Student: The starting design is a 90-residue minibinder: MSEEEFEKQLRELMYIFYVVADLLKDDPEAYADFAYNLSILEKATKEGDEDLIIEKVEILMNRVQAFLEKYGIKYEVIAEMGEEYAAANQ

Its target is a DUF4428 domain-containing protein from Lacticaseibacillus: MKRLRKCLLCHKKLGLVKFKTADGYICKYCYRISSLDYTKTVTSMTLADLKQVVQQAPQEKMITDSANFMITRRINGYVLFDDQHELLCLPNNRRFSAVNLKPEYFPYDSIEVVQTLNEEIVVKGKHLCTVQVKIVFSKPRETTRSIVLIPKPIEVQANVYHTMLNLAEQITSQLRTLATVKDSN

How does the binder sit?

Tutor: Its first helix rests against target Leu16 and Val17, and its third crosses target Phe19, Tyr31 and Thr43. The following loop and fourth helix reach target Tyr38, Asn76 and Met164. All structures and binding effects here are computed, not measured.

Student: What comes of the first round, proline in place of Asp26 and arginine in place of Gln65?

Tutor: Computed binding goes down sharply. The binder's loop aspartate had hydrogen-bonded to target Asn159, and its third-helix glutamine to target Thr43 and the Lys20 backbone. No reliable pose emerges to show what replaces these bonds.

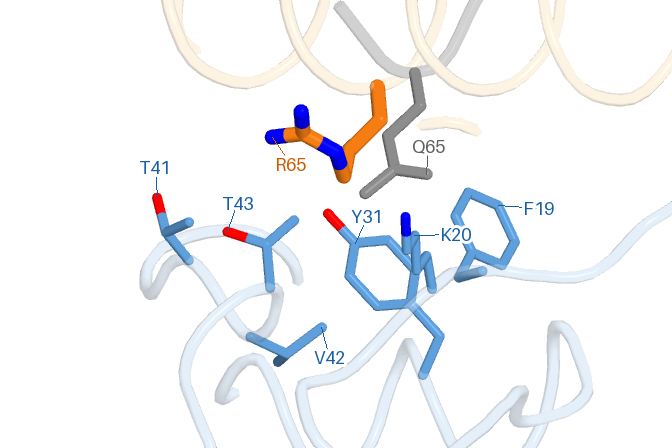
Arginine in place of Gln65 near target Phe19, Lys20 and Thr43, with the old side chain gray, the new orange and target residues blue. The close-ups each come from a single predicted structure, whose polar contacts are dashed; only those that persist from model to model count as bonds in the text.

Student: Methionine in place of Leu13, with arginine in place of Glu69?

Tutor: That is expected to hurt. On the first helix, methionine keeps target Val17 but loses Leu16. On the third, arginine gives up hydrogen bonds to target Tyr31, Val42 and Thr43; its length or positive charge may fit poorly.

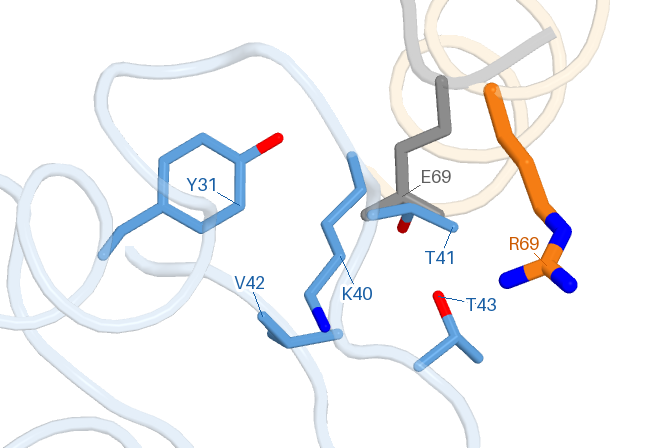
Arginine in place of Glu69, near target Tyr31, Thr41 and Thr43.

Student: Leucine in place of Asp26, with arginine in place of Gln65?

Tutor: This is predicted to be severely damaging, again without a dependable pose. The shared arginine may be too long for glutamine's hydrogen-bonding site, though Asp26 also disappears both times.

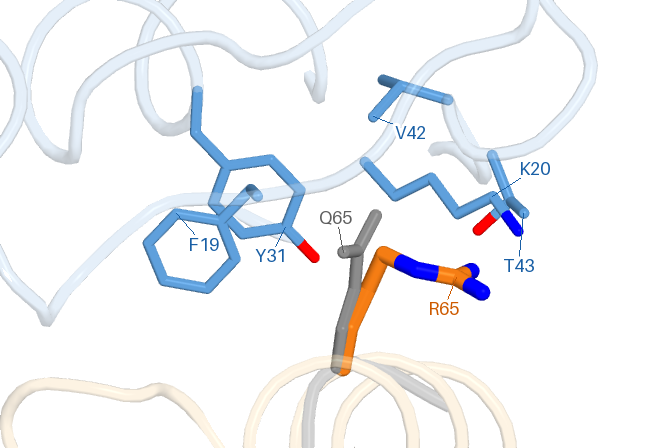
Arginine in place of Gln65, overlaid on the earlier pose near target Phe19 and Tyr31.

Student: Asparagine in place of Glu58, and alanine in place of Glu76?

Tutor: The pair is predicted to be deleterious. The third helix loses a salt bridge to target Arg5 and a hydrogen bond to Tyr25. On the fourth, alanine touches target Tyr38 but cannot keep glutamate's hydrogen bond. Binder Glu69 also loses bonds, so the cause is unclear.

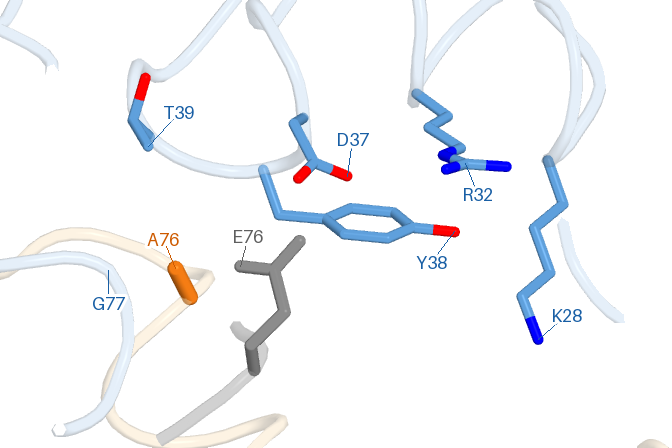
Alanine in place of Glu76, near target Arg32 and Tyr38.

Student: Arginine in place of Lys74, and tryptophan in place of Tyr75?

Tutor: Computed binding goes up, and both mutations enter the running best. The loop arginine keeps lysine's salt bridge to target Asp37, despite approaching the positive Arg32. Tryptophan, starting the fourth helix, meets the same target residues as tyrosine: Val17, Phe19, Lys28 and Tyr38. Larger side chains might fill this area better, but the contacts show no clear reason.

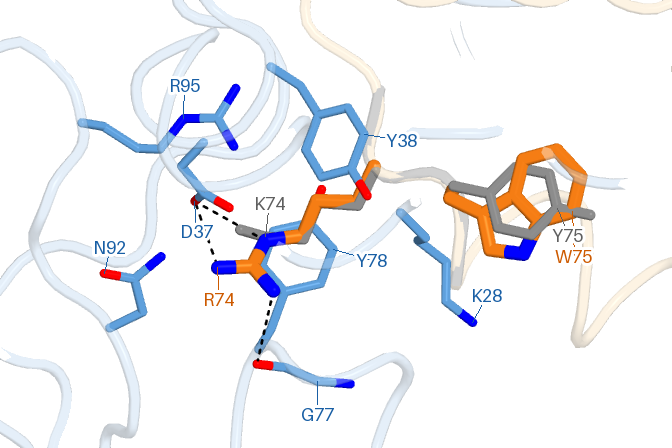
Arginine in place of Lys74 and tryptophan in place of Tyr75, near target Lys28, Asp37 and Tyr38.

Student: From there, arginine in place of Gln65 and alanine in place of Glu76?

Tutor: They are expected to hurt badly. Binder Glu76 had touched target Asn76, but the variant cannot be placed reliably. Arginine at binder position 65 now accompanies that result with three different partners, making it the likely cause.

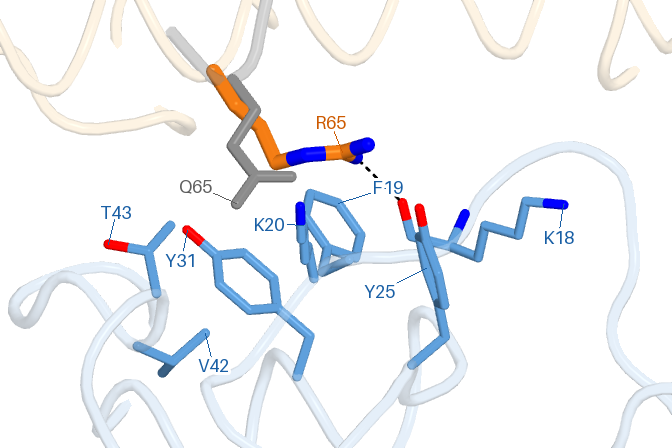
Arginine in place of Gln65, near target Phe19, Lys20 and Tyr31.

Student: Tyrosine in place of Glu58, with methionine in place of Ile73?

Tutor: Computed binding drops steeply. Tyrosine trades salt bridges with target Arg5 and Lys18 for packing and a hydrogen bond with Tyr25. The loop methionine retains target Val160 and Met164. Either the ring's bulk or methionine's flexibility could be costly.

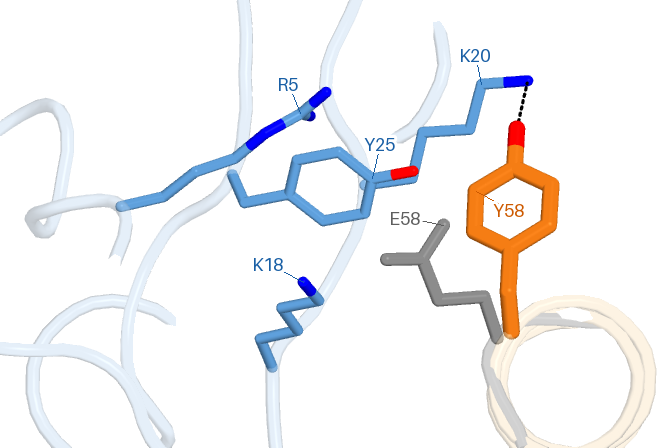
Tyrosine in place of Glu58, near target Arg5, Lys18 and Tyr25.

Student: Tyrosine in place of both Asp26 and Glu76?

Tutor: That is predicted to be strongly deleterious. Binder position 26 lets go of target Asn159, while position 76 moves from target Asn76 to Tyr38. Losing the loop's anchor is a plausible cause.

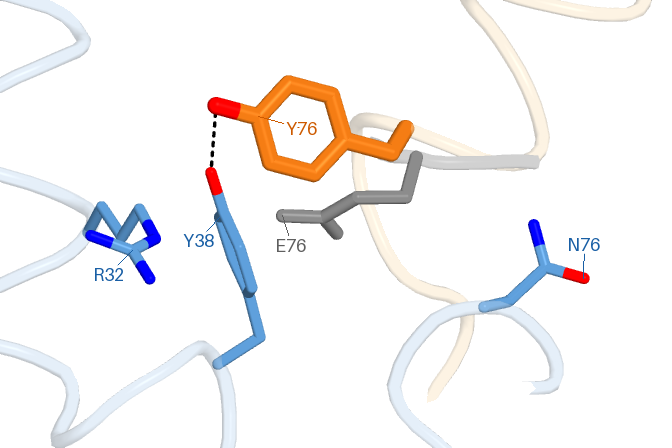
Tyrosine in place of Glu76, near target Arg32, Tyr38 and Asn76.

Student: Phenylalanine in place of Leu10, and arginine in place of Leu23?

Tutor: These first-helix mutations are expected to hurt. Phenylalanine leans more fully on target Leu16, but arginine loses leucine's light contact with target Asn159 and Thr163. The binder shifts, and its Asp26 also separates from target Asn159.

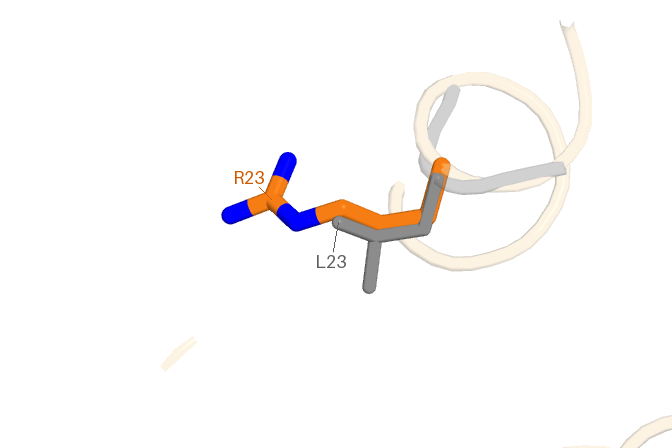
Arginine in place of Leu23, with the old binder overlaid on the new pose.

Student: Leucine in place of Glu58, and glycine in place of Glu69?

Tutor: This round is predicted to be neutral, so the running best stands. Leucine exchanges the salt bridges for contact with target Tyr25, and glycine drops the hydrogen bonds to target Tyr31 and Thr43. Apparently neither glutamate is indispensable; new packing, including binder Leu68 against target Tyr38, may compensate.

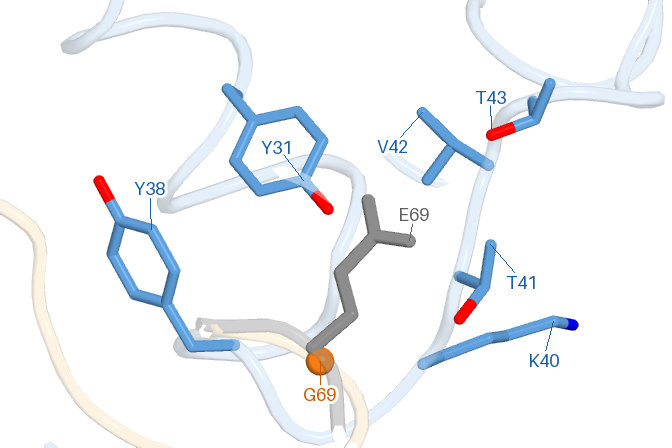
Glycine in place of Glu69, near target Tyr31, Tyr38 and Thr41.

Student: Tyrosine in place of Trp75, with aspartate in place of Glu80?

Tutor: They are predicted to be tolerated, without gain, and are not kept. Tyrosine meets the same neighbors as tryptophan, and the shorter fourth-helix acid still hydrogen-bonds to target Asn76. Either aromatic ring seems to serve.

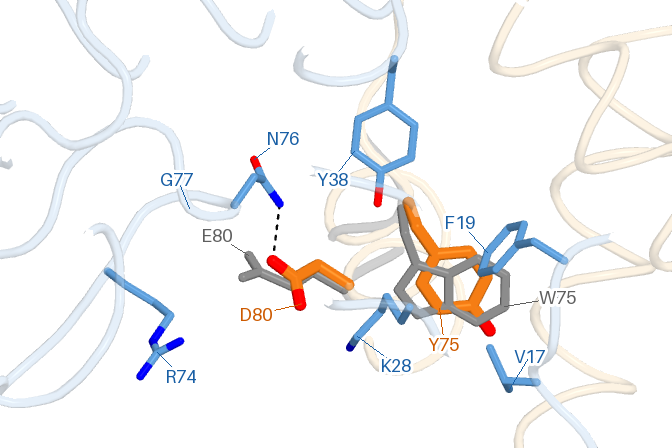
Tyrosine in place of Trp75 and aspartate in place of Glu80, near target Phe19, Tyr38 and Asn76.

Student: Tyrosine in place of Glu58, with asparagine in place of Trp75?

Tutor: Computed binding goes far down, leaving no trustworthy pose. A small polar amide probably cannot replace a ring against target Val17, Phe19 and Tyr38, although the same tyrosine also featured in an earlier large loss.

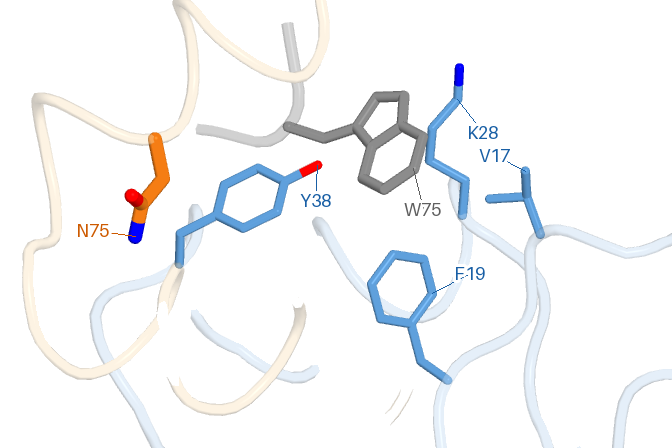
Asparagine in place of Trp75, overlaid on the earlier pose near target Val17, Phe19 and Tyr38.

Student: Tryptophan in place of Leu68, and tyrosine in place of Glu80?

Tutor: The combination is predicted to be damaging. On the third helix, tryptophan engages target Phe19 and Tyr31, which leucine only grazed. Tyrosine hydrogen-bonds to the target's Arg74 instead of its Asn76. However, binder Gln65, Ile73 and Arg74 each lose a contact, suggesting that the added bulk disturbs existing packing.

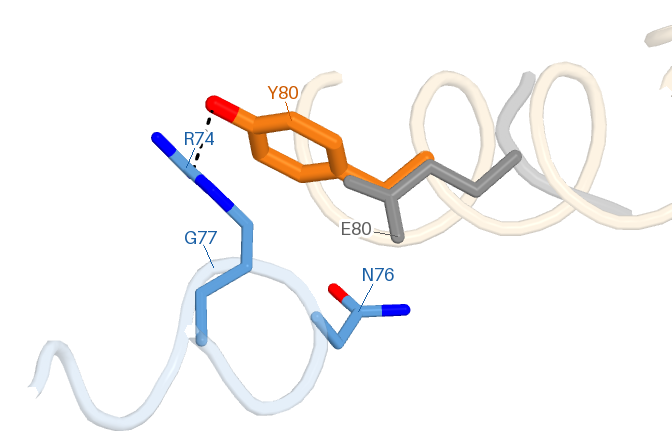
Tyrosine in place of Glu80, near target Arg74, Asn76 and Gly77.

Student: Phenylalanine in place of Leu23, and histidine in place of Gln65?

Tutor: A large fall in binding is predicted. Phenylalanine gains packing against target Asn159, Val160 and Thr163, but histidine keeps only target Phe19, losing both of glutamine's hydrogen bonds. Its rigid ring probably cannot reproduce the amide's geometry.

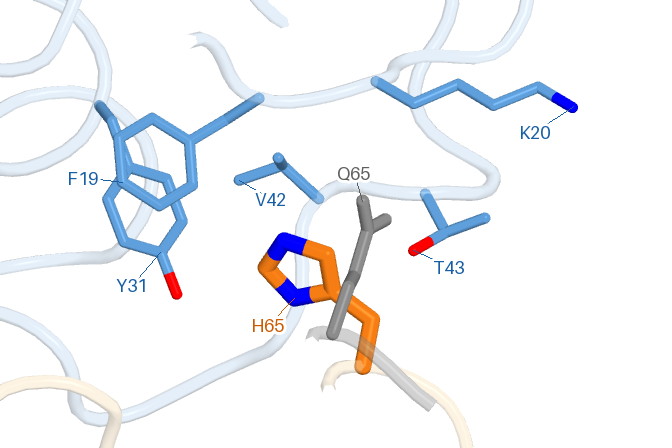
Histidine in place of Gln65, near target Phe19, Lys20 and Thr43.

Student: Asparagine in place of Asp22, and aspartate in place of Glu50?

Tutor: This is predicted to be beneficial and becomes the running best. Binder position 22, on the first helix, goes from brushing target Asn159 to bonding with it through the binder's backbone. Position 50, on the third, has no lasting contact before or after. Removing a charge may help the first helix settle, but neither mutation is tested alone.

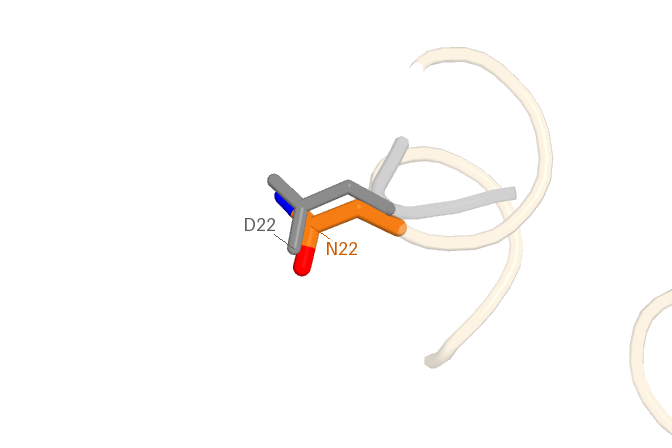
Asparagine in place of Asp22 on the binder.

Student: Next, valine in place of Phe6 and histidine in place of Asn22?

Tutor: They are expected to hurt greatly. The smaller valine scarcely reaches target Leu16, where phenylalanine had packed, and the bond to target Asn159 disappears. The first helix may be loosening at two points.

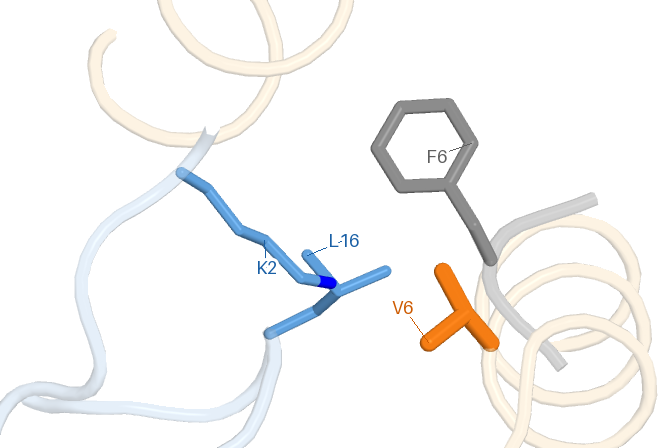
Valine in place of Phe6, near target Lys2 and Leu16.

Student: Tyrosine in place of Lys56, and threonine in place of Val77?

Tutor: Computed binding goes down. Binder position 56, on the third helix, makes no stable contact either way. On the fourth, threonine adds a hydrogen bond to target Asn76 but loses Tyr78 and Leu167, suggesting that this largely nonpolar patch prefers valine's methyl to a hydroxyl.

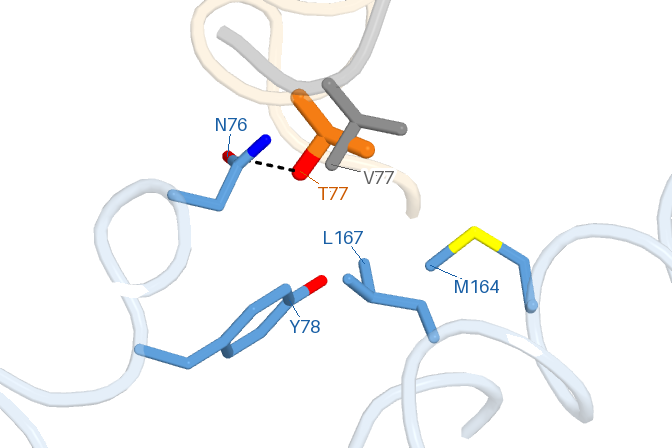
Threonine in place of Val77, near target Asn76, Tyr78, Met164 and Leu167.

Student: Which design is best overall?

Tutor: The one carrying Asn22, Asp50, Arg74 and Trp75. Its interface is confidently modelled, and its predicted binding is far better than the start's: MSEEEFEKQLRELMYIFYVVANLLKDDPEAYADFAYNLSILEKATKEGDDDLIIEKVEILMNRVQAFLEKYGIRWEVIAEMGEEYAAANQ

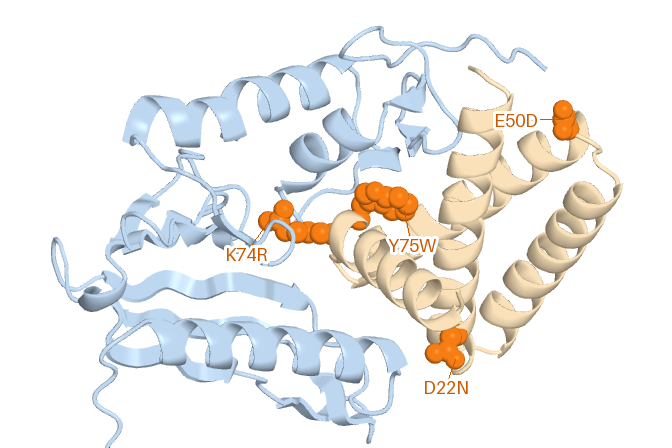
The final complex, with the target pale blue, the binder pale orange and side chains that differ from the start as orange spheres.

Student: So what does this target want from a binder?

Tutor: The predictions favor glutamine at binder position 65, hydrogen-bonding to target Lys20 and Thr43, and an aromatic ring at 75 against target Val17 and Phe19, with binder Arg74 alongside. They favor nonpolar packing from binder Phe6 and Leu13 onto target Leu16, and from binder Ile73 and Val77 around target Met164, plus binder Asn22 and Asp26 holding target Asn159. The binder's Glu58 and Glu69 can give way together to leucine and glycine.

Because mutations come in pairs, individual preferences are inferences. Still, the predictions argue against arginine or histidine at binder position 65, tyrosine at 58, small polar residues at 75 or 77, and bulk that gains contacts at the expense of established ones.